# Mutating a minibinder against a DUF2262 domain

The target is the DUF2262 domain-containing protein from Aeoliella straminimaris.

Target sequence: MCELNIAPMAGQPDEQLVEHARNFVGRLEEIDTASREAIAEELLETFNDVWREVGPPYTRERFVGKLQLTNLTWLYREDRPYAWYGTGKSDLFQGHEIEVHYNHDFSVYSVGLYG

Starting binder sequence: SSPQERAAASASALIDHIEEVASGLSRRPLIAAIRFIQGLIDMIMDRAGMDDESRQRIRDDYEATGDRLLEESQ

Structure prediction before any mutation:
């Protein structure tokens, strides 16, 4: 289950919120695809070398296929937008979640593990 | 126009937008988008001080729309 959030500024006009929400929703698949690529670039090798306990190294495609976007939040103007990814039943990172921070144009700024 | 009329127009615009993009979303992102838009509509109605009867009509509309889109996504 993915949760989407937007945090409006005090006094923000409804028309601006509507415009931002439309842009946010309209770009969900793009943002998710780019995020999965960035997560694999940052974490696939580490997963295969450090976290994987059984079986052969994951291919990029298998690794990306385990990712589940669970939260995508736009914090308007003060902080970077961010997303959380999990790995579902596979639990690739032993209960840690993957956090992606974005630039305000939703290009990926950073990827890390949190837990 | 009144704050209530603007809020209703905003709600209608948001419902139209999710209908427009629904075919481009796979099921899981669609569920998330529907919930997000419905929550935003509630926030807009709260900010406008909309009366309970008007709120309920808009909620009935967006719930029916969400249900239909999810049914069609299967």
């Amino acid at each position: 289950m993915c949760e989407l959030n937007i945090a409006p500024m005090a006094g923000q006009p409804d028309e601006q919120l509507v415009e931002h929400a439309r842009n946010f929703v309209g770009r969900l698949e793009e943002i998710d695809t780019a995020s999965r690529e960035a997560i694999a670039e940052e974490l696939l090798e580490t997963f295969n070398d450090v976290w994987r306990e059984v079986g052969p190294p994951y291919t990029r495609e298998r690794f990306v296929g385990k990712l589940q976007l669970t939260n995508l939040t736009w914090l308007y103007r003060e902080d970077r937008p961010y997303a959380w990814y999990g790995t579902g039943k596979s639990d690739l990172f032993q209960g840690h979640e993957i956090e992606v921070h974005y630039n305000h144009d939703f290009s990926v700024y950073s990827v890390g593990l949190y837990g | 126009s009144s704050p209530q009329e603007r809020a209703a127009a905003s709600a209608s615009a948001l419902i139209d937008h999710i209908e427009e993009v629904a075919s481009g979303l796979s099921r899981r992102p669609l569920i998330a988008a529907i919930r997000f838009i419905q929550g935003l509509i509630d926030m807009i109605m709260d900010r406008a001080g909309m009366d309970d009867e008007s709120r309920q009509r808009i909620r009935d509309d967006y719930e029916a729309t969400g249900d239909r889109l999810l049914e069609e996504s299967q």

All structures and mutation effects described here are computed predictions, not measurements.

## 1. Isoleucine 44 to tyrosine

With isoleucine 44 mutated to tyrosine, the predicted complex appears far less stable than that of the parent sequence, meaning the best design so far. Ile44, in the binder's second helix, rests against target Asp14. The variant has no reliable docked position, so its contacts cannot be read, but the long aromatic side chain may be too bulky here. Ile44 stays.

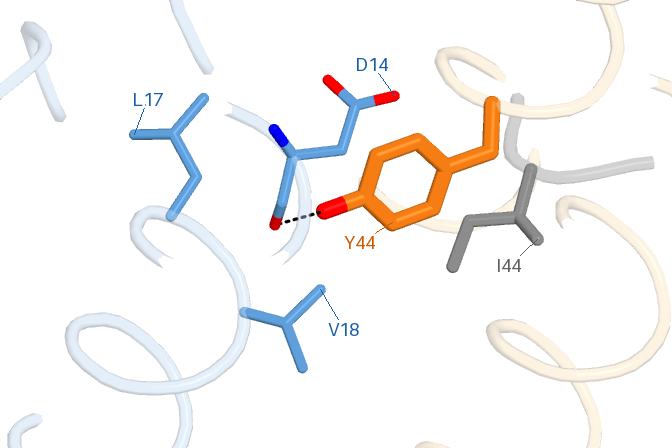
Isoleucine 44 to tyrosine near target Asp14, Leu17 and Val18, with the old side chain gray, the new one orange and target residues blue. The close-ups each come from a single predicted structure, whose polar contacts are dashed; the text goes by what most predictions agree on, which may be fewer bonds.

## 2. Arginine 47 to aspartate

Mutating arginine 47 to aspartate leaves predicted binding essentially unchanged. Arg47, in the second helix, forms a salt bridge with target Asp14 and a hydrogen bond to the backbone of target Gln12. Aspartate loses both and only grazes target Gly11. Elsewhere, binder Leu25 and Ala32 gain packing against target Leu28 and Leu69, respectively, and binder Arg28 gains a hydrogen bond to target Gln68. These gains may offset the loss. The parent sequence is kept.

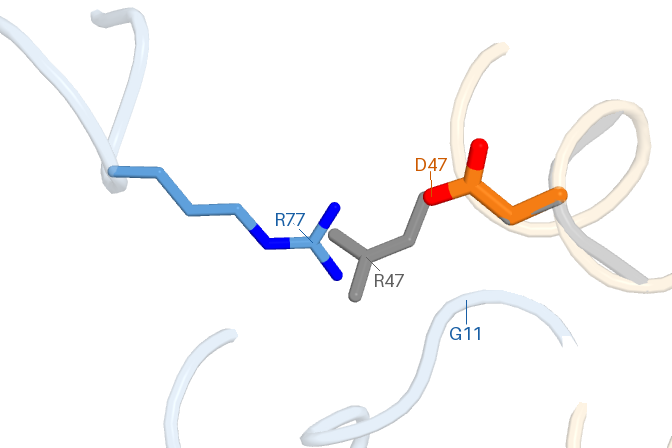
Arginine 47 to aspartate near target Gly11 and Arg77, with the old binder superimposed on the new pose.

## 3. Arginine 47 to asparagine

For the arginine 47 to asparagine variant, the interface is predicted to bind worse. Neutral asparagine cannot form the salt bridge to target Asp14, and the binder's placement becomes uncertain. Yet aspartate also gives up that bridge and is tolerated, so the lost contact does not fully explain the result. Arg47 remains.

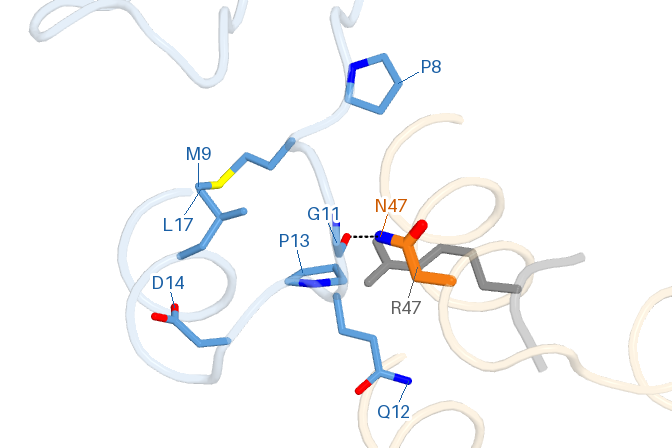
Arginine 47 to asparagine beside target Gly11, Gln12, Pro13 and Asp14.

## 4. Leucine 25 to alanine and arginine 47 to alanine

If the binder undergoes both leucine 25 to alanine and arginine 47 to alanine, its complex is expected to form far less readily. Leu25, in the loop between the first two helices, lies against target Glu29, while Arg47 pairs with target Asp14. Trimming both to methyl groups plausibly loosens separate parts of the interface, and no dependable pose emerges. Their individual effects cannot be separated, and neither is kept.

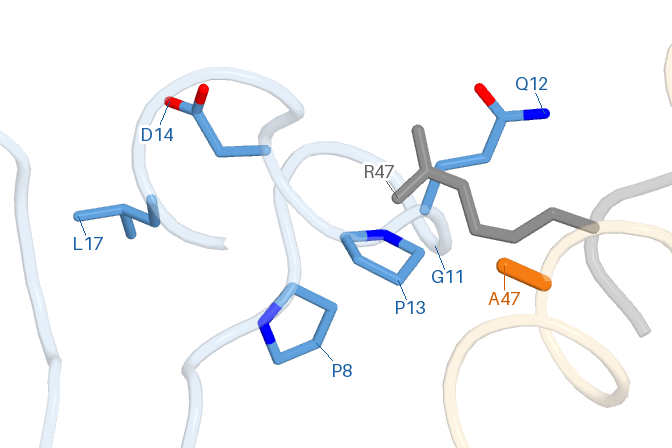
The arginine 47 to alanine site of the double variant, near target Gln12, Pro13 and Asp14.

## 5. Alanine 33 to glycine

Carrying alanine 33 to glycine, the modelled complex appears about as stable as that of the parent sequence. Ala33, in the second helix, only brushes target Leu4, Val25 and Leu28, and glycine stays in faint contact with the last two. The methyl group seems to contribute little in this arrangement. With nothing gained, Ala33 stays.

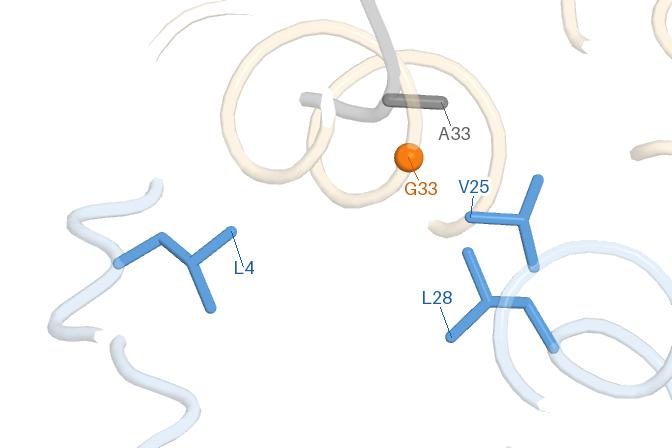
Alanine 33 to glycine facing target Leu4, Val25 and Leu28.

## 6. Phenylalanine 36 to tryptophan

Changing phenylalanine 36 to tryptophan weakens predicted binding. From the second helix, Phe36 reaches into a hydrophobic patch formed by target Leu4, Ile6, Ala21, Phe24 and Val25. The tryptophan variant cannot be placed with confidence. Its larger double ring may not fit a site that already closely surrounds phenylalanine, and the mutation is dropped.

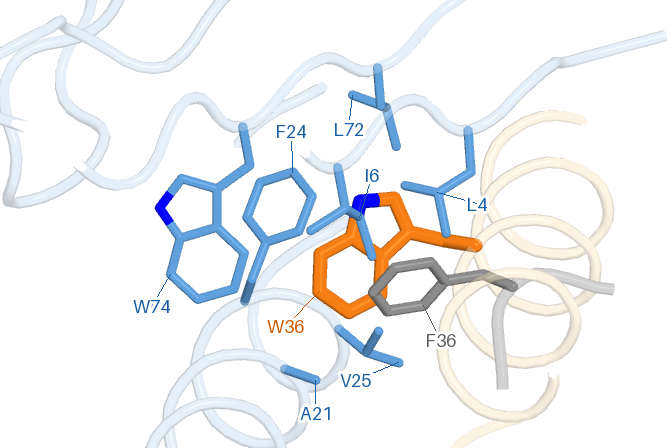
Phenylalanine 36 to tryptophan among target Leu4, Ile6, Ala21, Phe24 and Val25.

## 7. Serine 10 to leucine

The serine 10 to leucine variant has an interface that is predicted to bind better. Ser10, in the first helix, scarcely reaches target Val18, whereas leucine packs against it and against target Asp14 and Glu15. The longer nonpolar side chain probably fills open space, covering the valine and the carbon portions of the acidic residues. Binder Ala33 also settles against target Val25, and binder Leu40 against target Ile6. Leu10 enters the parent sequence.

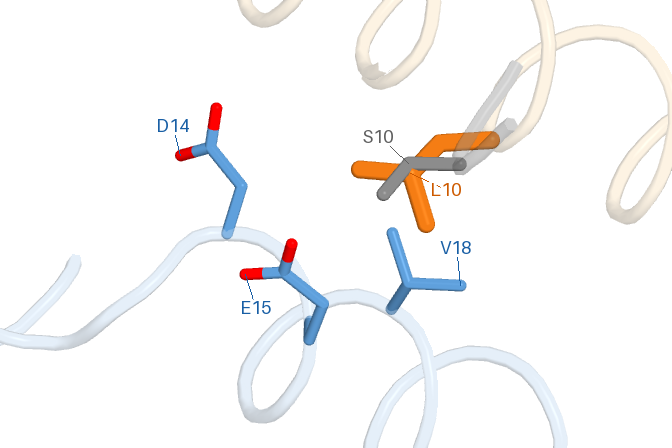
Serine 10 to leucine beside target Asp14, Glu15 and Val18.

## 8. Arginine 47 to serine

If arginine 47 is mutated to serine, the complex is expected to form less readily. The salt bridge to target Asp14 and the hydrogen bond to target Gln12 disappear, while Ser47 and binder Ile44 come to rest on target Pro13. This packing apparently falls short of replacing them. Taken with the aspartate and asparagine variants, the result suggests that losing arginine has a cost unless adjustments elsewhere repay it. Arg47 is retained.

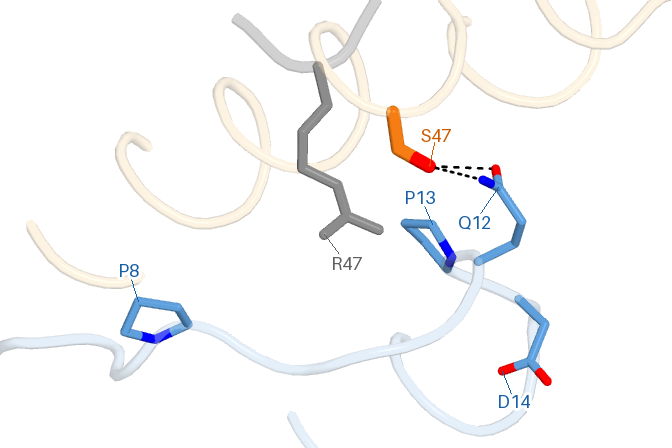
Arginine 47 to serine near target Pro8, Gln12, Pro13 and Asp14.

## 9. Arginine 28 to threonine and alanine 33 to tryptophan

Carrying arginine 28 to threonine and alanine 33 to tryptophan, the predicted complex appears much less stable than that of the parent sequence. In the second helix, Arg28 packs against and hydrogen bonds to target Gln68, while Ala33 sits against target Val25. Threonine may be too short to reach its partner, and tryptophan may crowd a space that accepts alanine or glycine. The pose is unresolved and either mutation could be responsible, so both are discarded.

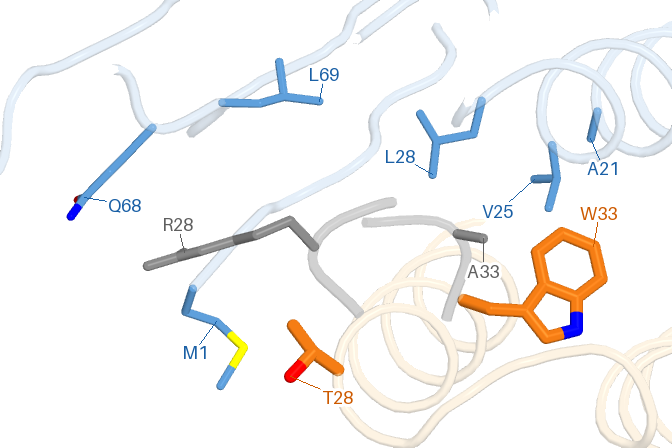
Arginine 28 to threonine and alanine 33 to tryptophan, with target Val25, Leu28, Gln68 and Leu69.

## 10. Methionine 43 to leucine

Mutating methionine 43 to leucine makes no appreciable difference to predicted binding. Met43, in the second helix, touches target Ile6 and Pro8, and leucine keeps only the proline contact. One aliphatic side chain seems to serve about as well as the other, which suggests that the Ile6 contact matters little. The parent sequence stands.

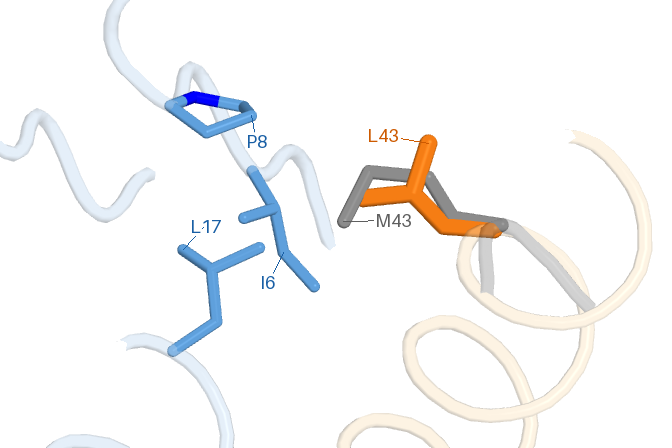
Methionine 43 to leucine near target Ile6, Pro8 and Leu17.

## 11. Methionine 43 to tyrosine

For the methionine 43 to tyrosine variant, the modelled interface binds better. Tyrosine also gives up target Ile6 and keeps Pro8, but it adds packing against target Leu17. Its broad ring probably covers this nonpolar surface better than methionine or leucine does. The improvement comes even though binder Arg47 loses its hydrogen bond to the backbone of target Gln12. Tyr43 is carried forward.

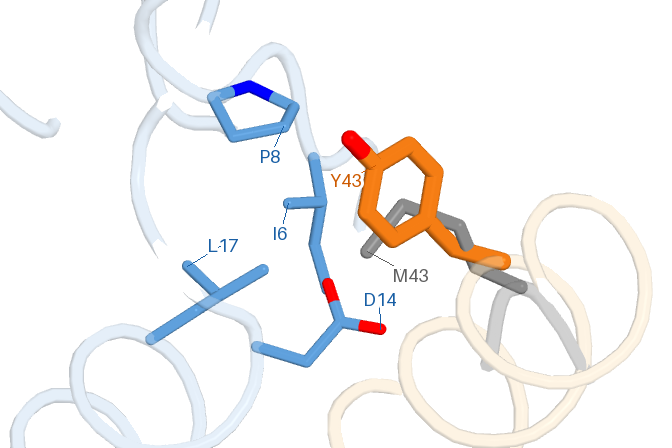
Methionine 43 to tyrosine with target Ile6, Pro8, Asp14 and Leu17.

## 12. Arginine 28 to lysine and isoleucine 37 to leucine

If the binder undergoes arginine 28 to lysine and isoleucine 37 to leucine, its complex is expected to form about as readily as before. Lys28 loses arginine's hold on target Gln68 and finds no lasting partner. Leu37, in the second helix, packs against target Val25 just as isoleucine does.

Other contacts are exchanged: binder Phe36 leaves target Trp74 and meets Asn5, binder Val21 gains target Val25, and binder Leu40 loses target Val18. Such gains and losses may roughly cancel, and the Gln68 hydrogen bond appears dispensable in this setting. Neither mutation is adopted.

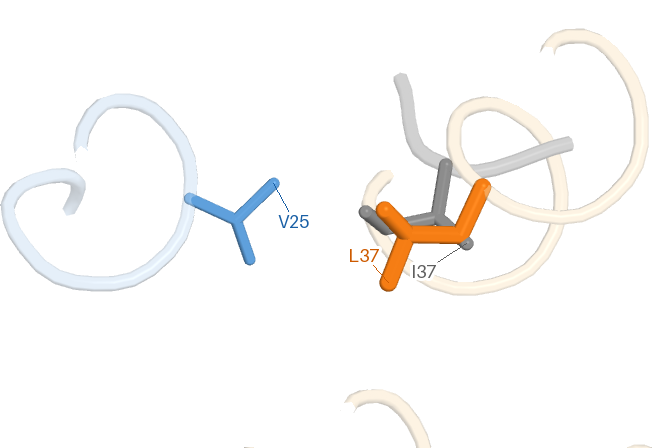
The isoleucine 37 to leucine site of the double variant, beside target Val25.

## 13. Isoleucine 37 to tyrosine

Mutating isoleucine 37 to tyrosine greatly strengthens predicted binding. Tyrosine keeps the contact with target Val25 and extends to Ala21, one turn away on the same target helix. Binder Pro29 gains packing against target Leu69, although binder His17 loses its hydrogen bond to the backbone of target Arg22 and binder Leu40 loses target Val18. In this pose, the ring's wider coverage of the helix may outweigh those losses. Tyr37 joins the parent sequence.

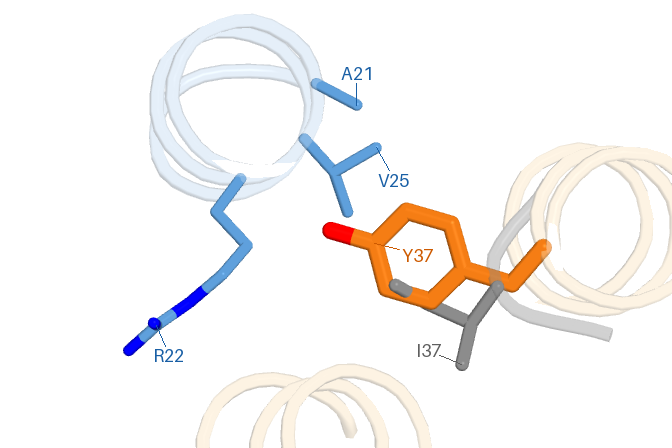
Isoleucine 37 to tyrosine against target Ala21, Arg22 and Val25.

## 14. Phenylalanine 36 to leucine and glutamate 53 to alanine

Carrying phenylalanine 36 to leucine and glutamate 53 to alanine, the computed complex appears more stable than that of the parent sequence. By now, Phe36 lies between target Ala21 and Val25 on a helix and Leu72, Thr73 and Trp74 on a strand. Leucine keeps the strand contacts and trades the helical pair for target Phe24. Binder Gly39 gains a backbone hydrogen bond to target Tyr76, while binder Ala33 and Leu40 regain target Val25 and Val18, respectively.

The smaller side chain may let the second helix seat more closely. Position 53, in the third helix, has no persistent target contact as either residue, but alanine could help indirectly by favoring helical structure. Credit cannot be divided, and both mutations are kept.

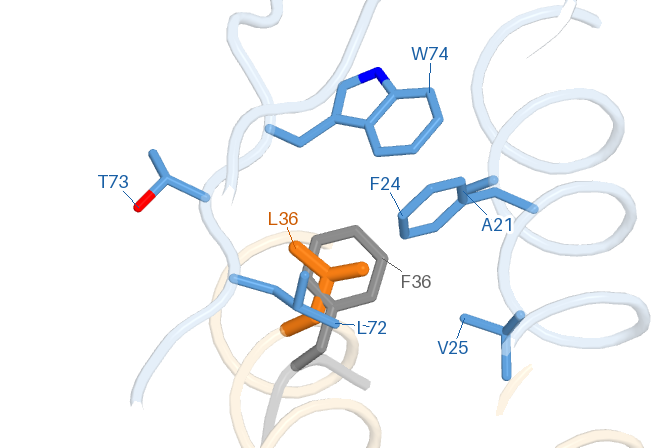
The phenylalanine 36 to leucine site of the double variant, among target Phe24, Leu72, Thr73 and Trp74.

## 15. Tyrosine 37 to glutamate

Changing tyrosine 37 to glutamate leaves predicted binding about the same. Tyr37 now covers target Ala21, Arg22 and Val25, whereas glutamate makes only glancing contact with the valine, and the binder shifts. Binder Leu10 loses target Asp14 and Glu15, and binder Leu14 loses target Val18. Binder Pro3 and Val21 gain target Gln12 and Gly26, respectively, while binder Arg28 approaches the like-charged target Arg36.

These contacts do not explain the even outcome, which shows that an aromatic ring here is not required in every pose. Tyr37 stays.

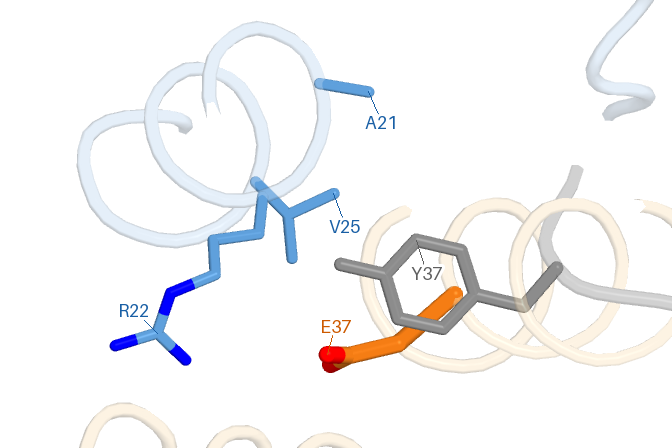
Tyrosine 37 to glutamate beside target Ala21, Arg22 and Val25.

## 16. Alanine 32 to tyrosine and leucine 36 to histidine

For the variant with alanine 32 to tyrosine and leucine 36 to histidine, the interface is predicted to bind far worse. Ala32, in the second helix, fits against target Leu69 and Leu72, and Leu36 occupies the adjoining site at target Phe24, Leu72, Thr73 and Trp74. No trustworthy pose is found for the variant. Tyrosine may be too large, or histidine too polar for largely hydrophobic surroundings, or both. Neither is retained.

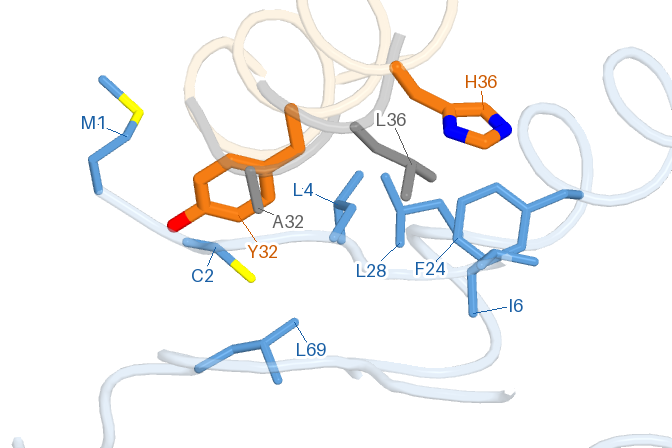
Alanine 32 to tyrosine and leucine 36 to histidine near target Leu4, Phe24, Leu28 and Leu69.

## 17. Leucine 25 to serine

If leucine 25 is mutated to serine, the complex is expected to form much less readily. Leu25 packs against target Leu28 and Glu29, while serine barely reaches the glutamate. Nearby, binder Arg28 loses its hydrogen bond to target Gln68, and binder Pro29 and Ala32 lose target Leu69 and Leu72, respectively. New packing, including binder Leu36 on target Leu4 and binder Tyr43 on target Pro8, evidently does not compensate.

Leucine probably anchors the loop and the start of the second helix, a reading consistent with the earlier double alanine variant. Leu25 is kept.

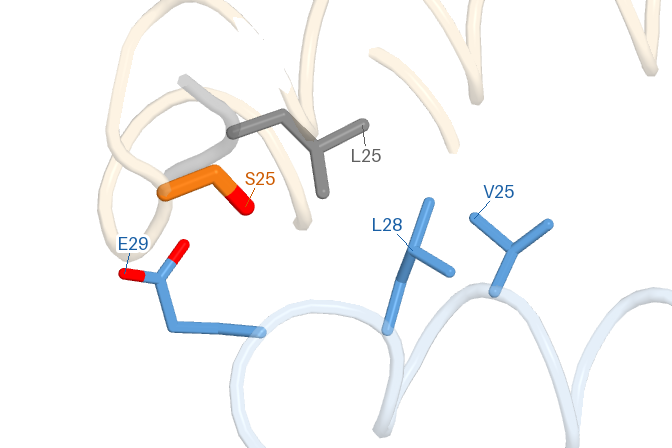
Leucine 25 to serine beside target Val25, Leu28 and Glu29.

## What the target wants from a binder

The best design is variant 14, which carries Leu10, Leu36, Tyr37, Tyr43 and Ala53. It is predicted to bind far better than the starting design, with a confidently modelled interface.

Final binder sequence: SSPQERAAALASALIDHIEEVASGLSRRPLIAAIRLYQGLIDYIMDRAGMDDASRQRIRDDYEATGDRLLEESQ

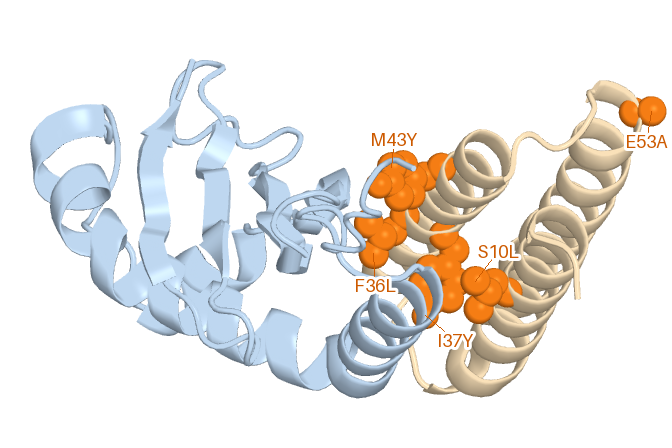
The whole final complex, with the target pale blue, the binder pale orange and side chains that differ from the start as orange spheres.

The predictions favor nonpolar coverage of the target helix running from Asp14 to Glu29. Binder Leu10, Leu14, His17, Tyr37, Leu40 and Tyr43 line this surface, with the gains coming from leucine at 10 and tyrosine at 37 and 43. Glutamate matches tyrosine at 37, but in a shifted pose. At one end of the helix, the binder's loop favors a substantial hydrophobic residue at 25, next to Ser26, which hydrogen bonds to target Glu29. At the other, arginine at 47 pairs with target Asp14, and only aspartate replaces it without a predicted cost.

Toward the target's strands, the favored design has small residues at binder positions 32 and 33 and a medium aliphatic side chain at 36, although the evidence comes largely from paired mutations. The backbones of binder Gly39 and Leu40 add hydrogen bonds to target Tyr76.

The predictions argue against serine at 25, tryptophan at 36, tyrosine at 44, and asparagine or serine at 47. They also disfavor the pairings of Ala25 with Ala47, Thr28 with Trp33, and Tyr32 with His36. Added bulk seems to help where it reaches uncovered target surface, and to be risky where the fit is already close.